# Nanobody designs against a YbgC/FadM family thioesterase

The target is a bacterial YbgC/FadM family acyl-CoA thioesterase.

Target sequence: MENRLAVKVYYEDTDALGVVYYANYLKYFERSRTELIAGMGKTVREWNEDGYNFVVVKMTIKFHQPGKLGDECEVRTKIVPGSDYKLKMHQRLYRGEQLLTEADVHIACLDEDLTIRELPEMLVVWDDD

Starting nanobody, numbered sequentially along the chain: QVQLQESGGGTVQPGGSLKLSCSAAPEIAGYITFVGWFRQAPGQEREFVAGIDFKDDTIYYADSVKGRFTISRDNAMNAVYLQMNSVKAEDTAVYYCAALVRRLVGGRRVRYRYWGQGTQVTVSS

The two are predicted to dock like this:
């Protein structure tokens, strides 16, 4: 299962060098994760209302090429093999066919008391092997 | 060895109905915790359609099919169904079922995932 999200680089996203300030890539990636989960039949809000709260516990990011003001990019997010307690995603930001940034993201699920709980089965069924 | 098998695909006119079945082999049926329906059109990524959690019978639908498709299960037949109503051209795809199976093996909790081979649904005049 893969989400593809169009992202345009706005002036607010850039630093003094005219390139995307590195921390803003995390925001682009987060939007794509939100959309990926929603595409599986239940939004993050609906999961939260049912006592499933998702938190990022680890992220590893590699910057290959800078995004620049006015770039039209695409975030691609897919679930990769994880565990019953850890949802793993691989995320990439492209400009055309050029890879700009990629990340490996580890997500845990918490109950309403902020104690770790098992992931919903529907998120685990997709984890490609 | 085939552990899940879809059936019921075929050609249907826009606005029509079709019922898909996902049958589980007896050796896995008692251990299923989740069944989902997925679809893939040519040149597109595989997408979620509908799912059912066997632990509490919670049902999930993708927004694109809500109100038109219904998922259901029959424990006696070891089957999960996808009733497709009011079908649209956009529903044309190969439909796959997938199942999660959980077992104790050597005192350890082991998870297996099975995919069916797919069944073609074509919506055309």
């Amino acid at each position: 299962m893969e989400n593809r999200l169009a992202v345009k680089v706005y002036y607010e996203d850039t630093d003094a060098l005219g390139v995307v300030y590195y921390a803003n890539y995390l925001k682009y990636f987060e939007r794509s994760r939100t959309e990926l989960i929603a595409g599986m039949g239940k939004t993050v809000r609906e999961w939260n209302e049912d006592g499933y709260n998702f938190v990022v516990v680890k992220m590893t990011i590699k910057f290959h090429q800078p995004g620049k003001l006015g770039d039209e990019c695409e975030v691609r997010t897919k679930i990769v093999p994880g565990s019953d307690y850890k949802l793993k995603m691989h995320q990439r930001l492209y400009r055309g066919e050029q890879l700009l940034t990629e990340a490996d993201v580890h997500i845990a699920c918490l109950d309403e008391d902020l104690t770790i709980r098992e992931l919903p089965e529907m998120l685990v069924v997709w984890d490609d092997d | 060895q085939v552990q899940l098998q879809e059936s019921g695909g075929g050609t249907v006119q826009p606005g029509g109905s079709l019922k898909l079945s996902c049958s589980a082999a007896p050796e896995i049926a008692g251990y299923i915790t989740f069944v989902g329906w997925f679809r893939q059109a040519p040149g597109q990524e595989r997408e979620f359609v509908a799912g059912i959690d066997f632990k509490d019978d919670t049902i999930y639908y993708a927004d694109s099919v809500k109100g038109r498709f219904t998922i259901s299960r029959d424990n006696a037949m070891n089957a999960v169904y996808l009733q497709m109503n009011s079908v649209k051209a956009e529903d044309t795809a190969v439909y796959y079922c997938a199942a999660l199976v959980r077992r104790l093996v050597g005192g350890r909790r082991v998870r297996y995932r099975y995919w069916g081979q797919g069944t073609q649904v074509t919506v055309s005049s």

All structures and effects on binding here are computed predictions, not measurements.

1. Replacing binder arginine 102 with asparagine and arginine 111 with glycine gives a far worse predicted binder than the starting template. Both CDR3 arginines form salt bridges to target Asp84, with Arg102 also reaching target Glu121 and Arg111 target Asp127. The candidate has no reliable pose, plausibly because this acidic patch needs positive partners.

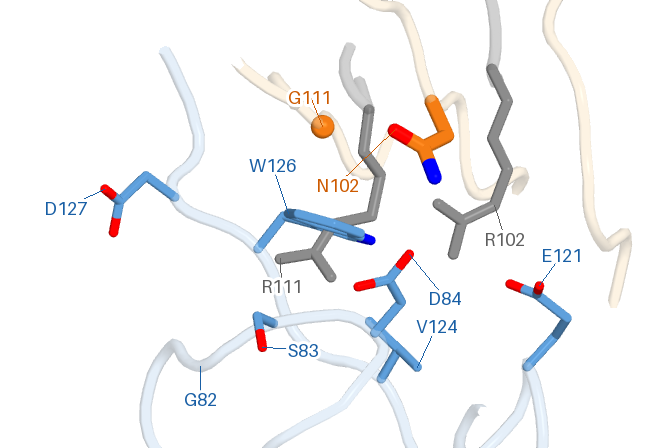
Arginine 102 to asparagine and arginine 111 to glycine, with old side chains gray, new ones orange, and target residues including Asp84, Glu121 and Asp127 blue. Dashes in these pictures mark polar contacts in a single prediction; the description keeps to bonds found in a majority of the models.

2. Aspartate 56 to lysine with arginine 113 to asparagine is a keeper, predicted to bind better, and becomes the template. In CDR2, Lys56 hydrogen-bonds to target Tyr52, where aspartate has no lasting contact, although it lies near the like charge of target Arg117. In CDR3, Asn113 gives up salt bridges to target Asp127 and Asp129 but still bonds to the target backbone, now at Val124 and Val125. Either replacement could supply the gain.

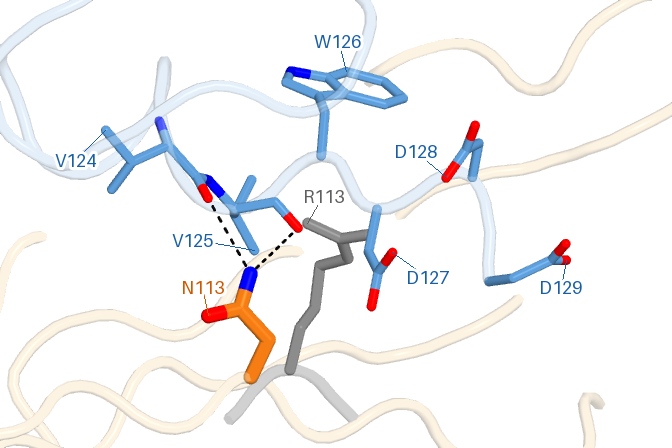
Arginine 113 to asparagine beside target Val124 through Asp129.

3. Here tyrosine 60 to phenylalanine with leucine 100 to methionine sharply lowers predicted binding. Phe60 in CDR2 still rests against target Lys42, Trp47 and Met122, while Met100 in CDR3 exchanges target Val125 for Trp126. Framework Glu45 loses a salt bridge to target Lys78, but these modest changes do not explain so large a drop.

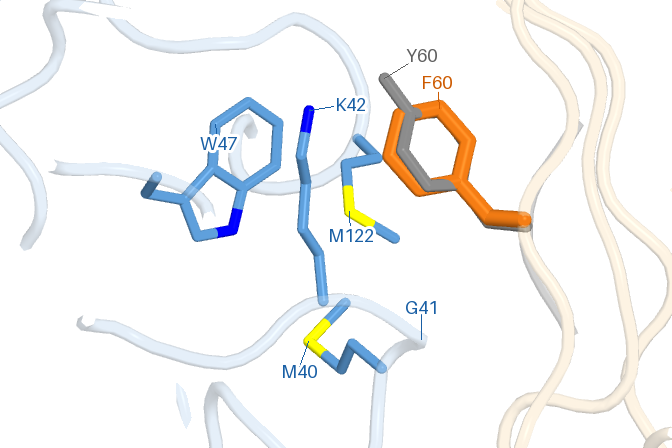
Tyrosine 60 to phenylalanine near target Lys42, Trp47 and Met122.

4. Threonine 33 to valine with lysine 56 back to aspartate makes a much worse predicted binder than the template. Valine keeps threonine's shape and touches target Glu121, but lacks the hydroxyl that bonds to it from CDR1. Asp56 loses the bond to target Tyr52, so two missing polar contacts may share the blame.

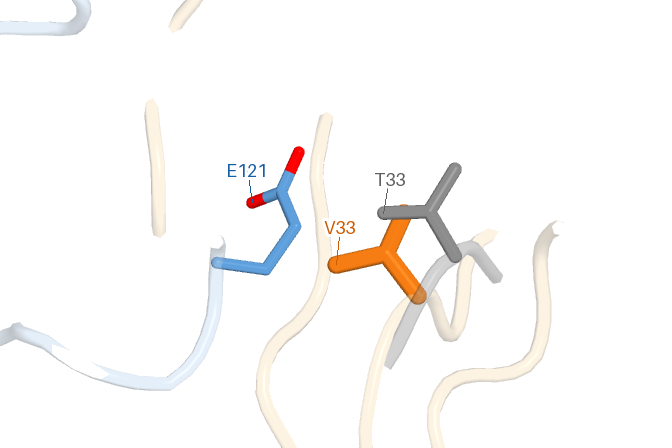
Threonine 33 to valine beside target Glu121.

5. Phenylalanine 34 to tyrosine with arginine 111 to glycine is one to drop, with far weaker binding expected and no dependable pose. In the template, Phe34 of CDR1 lies against target Glu121, Met122 and Val125, where an added hydroxyl may fit poorly. Glycine also removes the side chain that pairs with target Asp84.

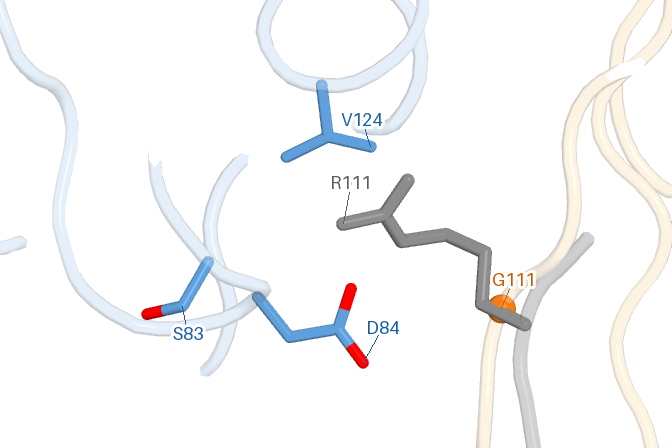
Arginine 111 to glycine, laid onto the template's pose, near target Ser83, Asp84 and Val124.

6. Here phenylalanine 34 to tyrosine with tyrosine 60 to tryptophan greatly lowers modelled binding. Both original rings touch target Met122, so enlarging them together may crowd that surface. The candidate's placement is too uncertain to confirm this.

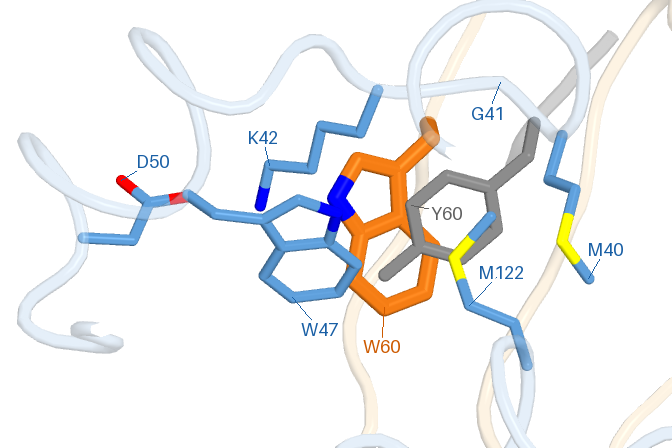
Tyrosine 60 to tryptophan near target Lys42, Trp47 and Met122.

7. Arginine 102 to leucine with arginine 109 to isoleucine yields a far poorer predicted binder than the template. The arginines' salt bridges to target Asp84, Glu121 and Glu118 vanish, neither new side chain holds a contact, and the pose shifts. Hydrocarbon appears a poor match for these carboxylates, even with binder Lys55 picking up target Glu118.

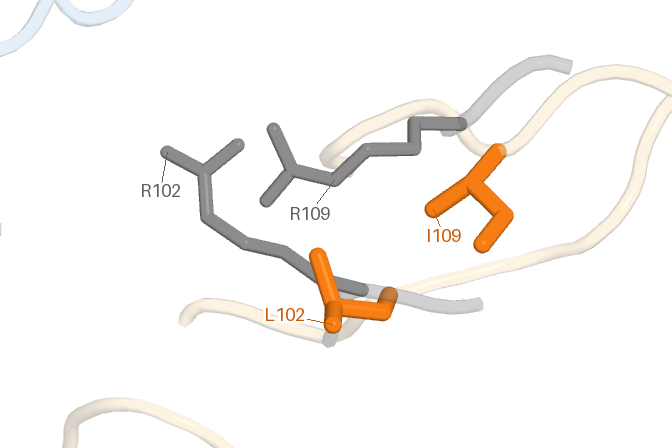
Arginine 102 to leucine and arginine 109 to isoleucine, with the old binder laid onto the new pose and no target residue close enough to draw.

8. Threonine 33 to asparagine with phenylalanine 34 to arginine is dropped, as it is predicted to bind far worse. The pair replaces both the hydroxyl bonded to target Glu121 and the ring against target Met122 and Val125. A charge may suit that nonpolar surface badly, though no trustworthy pose emerges to show it.

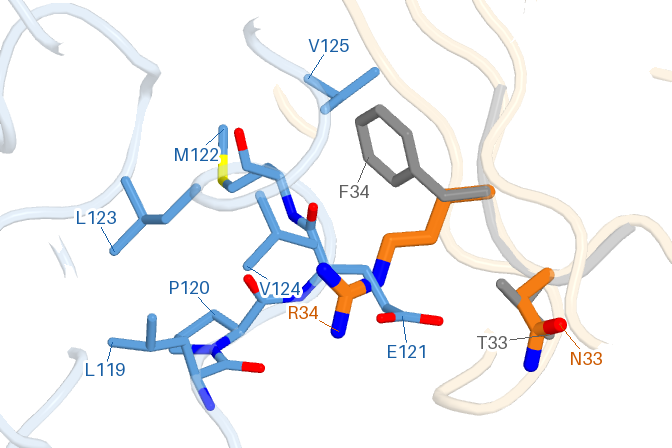
Threonine 33 to asparagine and phenylalanine 34 to arginine, laid onto the template's pose, beside target Leu119 through Val125.

9. Here threonine 33 to valine with phenylalanine 34 to tyrosine steeply lowers computed binding and leaves the pose unresolved. Valine cannot keep the hydrogen bond to target Glu121. All three candidates with binder Tyr34 lack a clear pose, which casts suspicion on its hydroxyl, but each carries a second replacement.

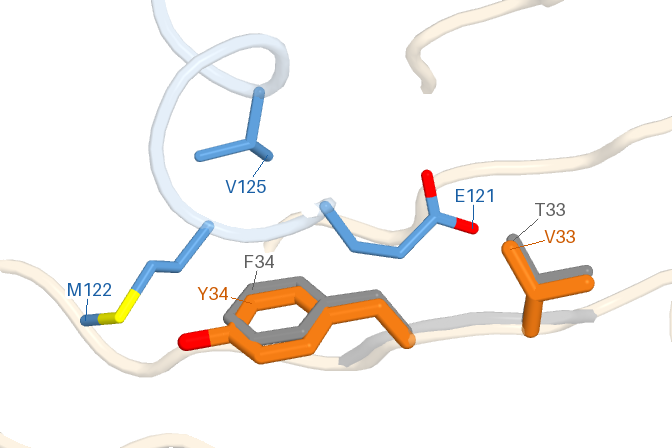
Threonine 33 to valine and phenylalanine 34 to tyrosine, laid onto the template's pose, near target Glu121, Met122 and Val125.

10. With tyrosine 60 to phenylalanine and arginine 102 to isoleucine, the candidate is a much worse predicted binder and cannot be placed reliably. Isoleucine has no charge to offer target Asp84 and Glu121, a likely cost. The hydroxyl lost from binder Tyr60 may matter too.

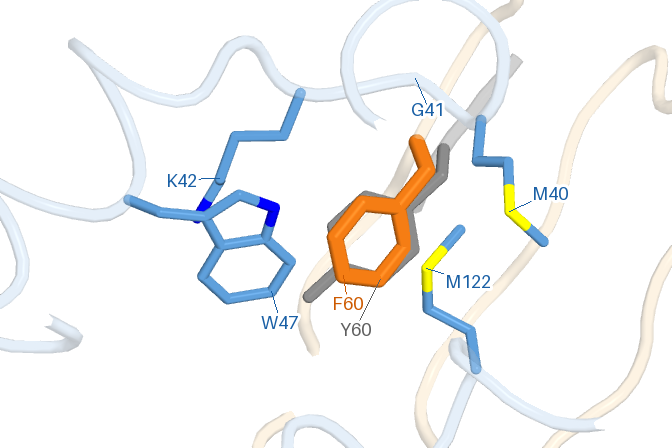
Tyrosine 60 to phenylalanine beside target Met40 through Lys42, Trp47 and Met122.

11. Phenylalanine 34 to valine with leucine 100 to arginine is kept as the new template, with better binding predicted. Where leucine only makes packing contacts, Arg100 forms a salt bridge to target Glu121 and hydrogen-bonds to the target backbone at Glu121, Val124 and Val125. Both new side chains touch target Trp126. The smaller valine may make room for the arginine, though their effects are not separated.

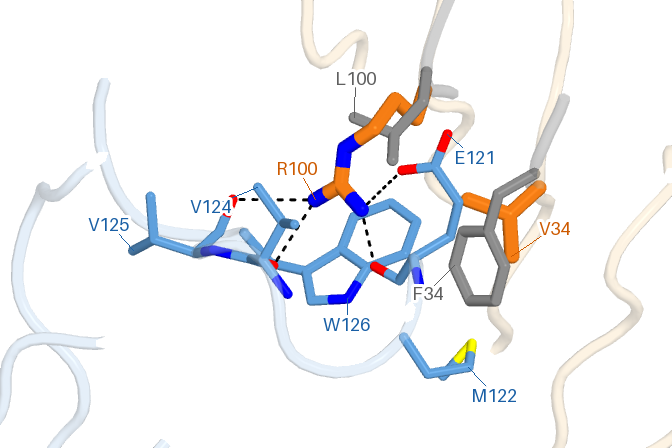
Phenylalanine 34 to valine and leucine 100 to arginine near target Glu121, Met122 and Val124 through Trp126.

12. Here threonine 33 to arginine with arginine 102 to lysine keeps predicted binding about steady, and the template stays. Arg33 turns a hydrogen bond to target Glu121 into a salt bridge, while Lys102 preserves the bridges to target Asp84 and Glu121. Positive charge seems to be the main need at binder position 102.

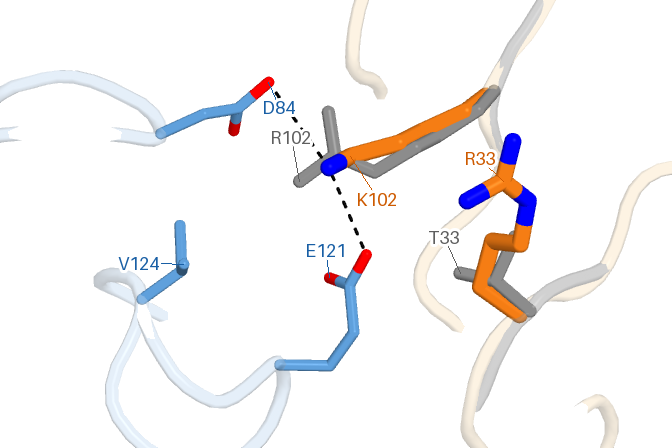
Threonine 33 to arginine and arginine 102 to lysine near target Asp84, Glu121 and Val124.

13. Valine 34 to threonine with arginine 111 to lysine gives about as good a predicted binder as the template, which is retained. Thr34, similar in size to valine, still touches target Trp126 and adds a hydrogen bond to target Glu121. Lys111 stays against target Val124 but lacks arginine's salt bridge to target Asp128, so small gains and losses may cancel.

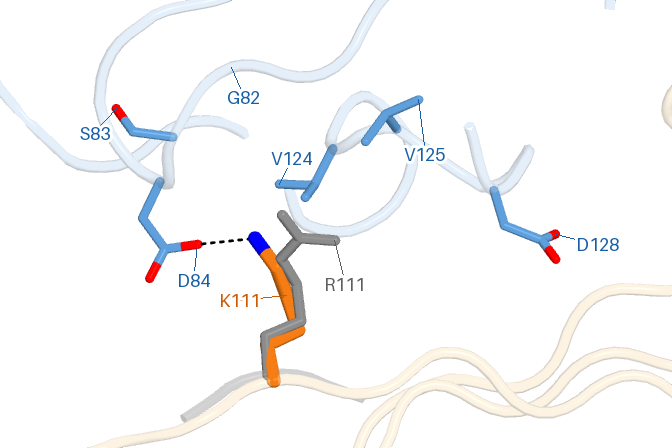
Arginine 111 to lysine near target Asp84, Val124 and Asp128.

14. Arginine 100 to serine with arginine 102 to lysine is discarded, with far weaker binding expected. Short Ser100 merely touches target Val125, losing the salt bridge to target Glu121 and the backbone bonds. Lys102 keeps its acidic partners and is tolerated in candidate 12, making the loss of binder Arg100 the likelier cause.

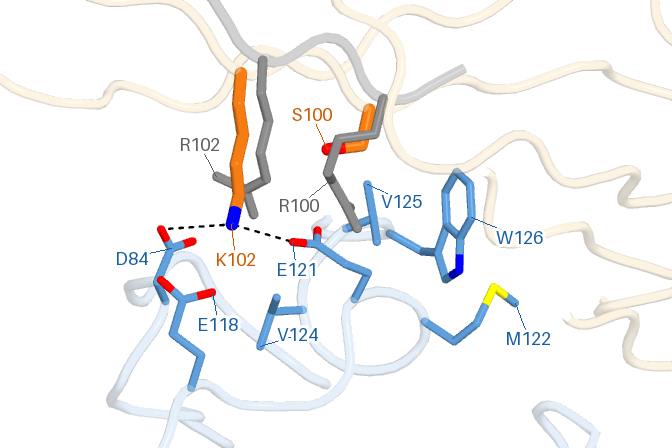
Arginine 100 to serine and arginine 102 to lysine near target Asp84, Glu118, Glu121 and Val125.

15. Here isoleucine 59 to threonine with alanine 99 to glycine raises predicted binding, and both enter the template. Before and after, position 59 in CDR2 has no consistent target contact and position 99 in CDR3 only grazes target Trp126. The contacts do not explain the gain, though an effect on loop shape is possible.

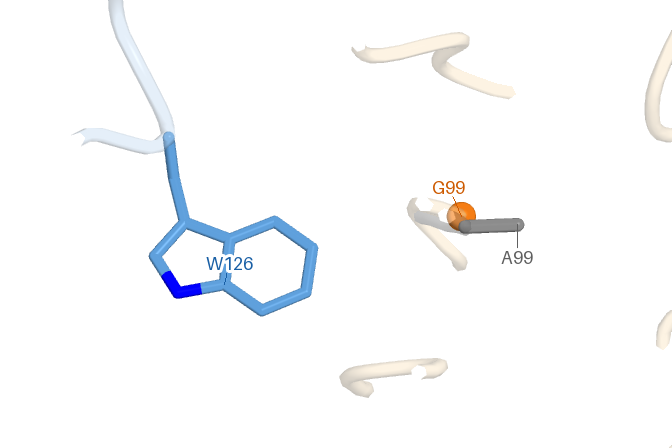
Alanine 99 to glycine beside target Trp126.

16. Tyrosine 60 to asparagine with arginine 111 to leucine produces a far worse predicted binder than the template. Asn60 still meets target Gly41 and Lys42 but, without a ring, misses target Trp47 and Met122. Leu111 loses the salt bridge to target Asp84 and scarcely reaches target Val124. Lost packing and lost charge may both contribute.

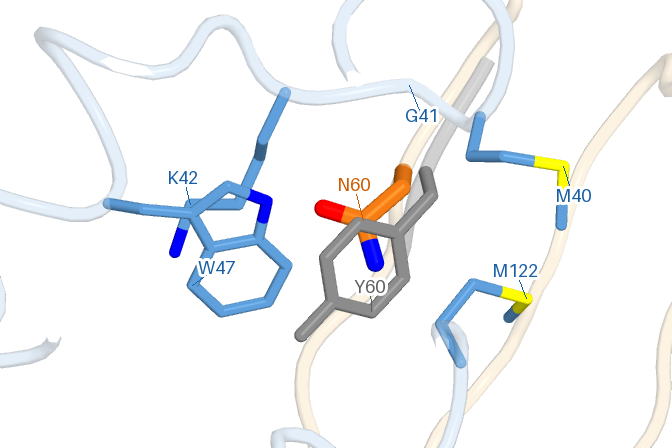
Tyrosine 60 to asparagine near target Gly41, Lys42, Trp47 and Met122.

17. Alanine 98 to isoleucine with arginine 100 back to leucine is rejected, as its modelled binding is far worse. Ile98 in CDR3 adds contact with target Val125, but Leu100 cannot make arginine's salt bridge to target Glu121 or its backbone bonds. Binder Asn113 also loses bonds to target Trp126 and Asp128. Added nonpolar bulk seems no substitute for this polar network.

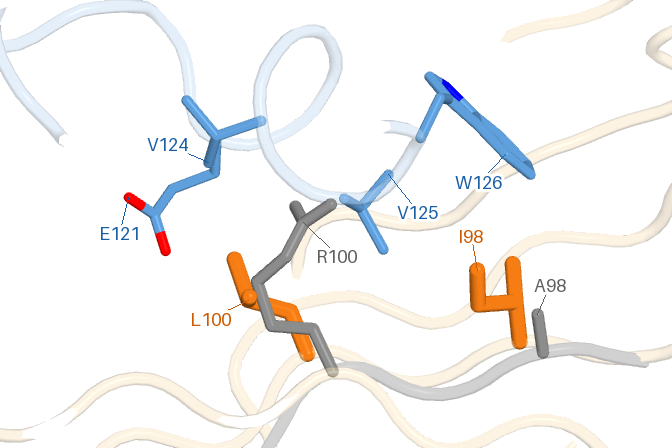
Alanine 98 to isoleucine and arginine 100 to leucine near target Glu121 and Val124 through Trp126.

The best design is candidate 15, which carries the replacements from candidates 2, 11 and 15: Val34, Lys56, Thr59, Gly99, Arg100 and Asn113. It is predicted to bind far better than the start, with a confidently modelled interface.

Final sequence: QVQLQESGGGTVQPGGSLKLSCSAAPEIAGYITVVGWFRQAPGQEREFVAGIDFKKDTTYYADSVKGRFTISRDNAMNAVYLQMNSVKAEDTAVYYCAGRVRRLVGGRRVRYNYWGQGTQVTVSS

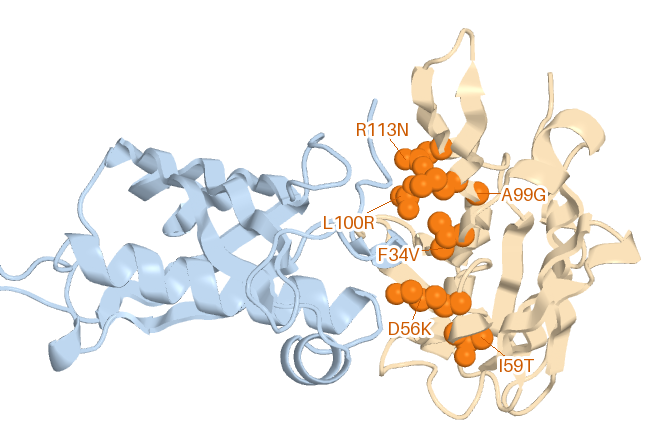
The final complex, with the target pale blue, the binder pale orange and side chains that differ from the start as orange spheres.

The predictions favor a positively charged CDR3 facing target Asp84, Glu118 and Glu121. That means arginine at binder position 100, where it also bonds to the backbone of the target's C-terminal tail, and basic side chains at 102, 109 and 111. Lysine appears acceptable at 102 and 111, while neutral asparagine serves at 113.

On the binder they also favor small valine or threonine at 34, threonine or arginine at 33, lysine at 56, and Thr59 together with Gly99. Binder Tyr60 covers target Trp47 and Met122, and binder Phe38, Ala98 and Trp115 surround target Trp126.

They disfavor uncharged replacements for the binder arginines at 100, 102, 109 and 111, tyrosine or arginine at 34, valine or asparagine at 33, and every tested substitute for Tyr60. Because all replacements come in pairs, each single-position preference remains an inference.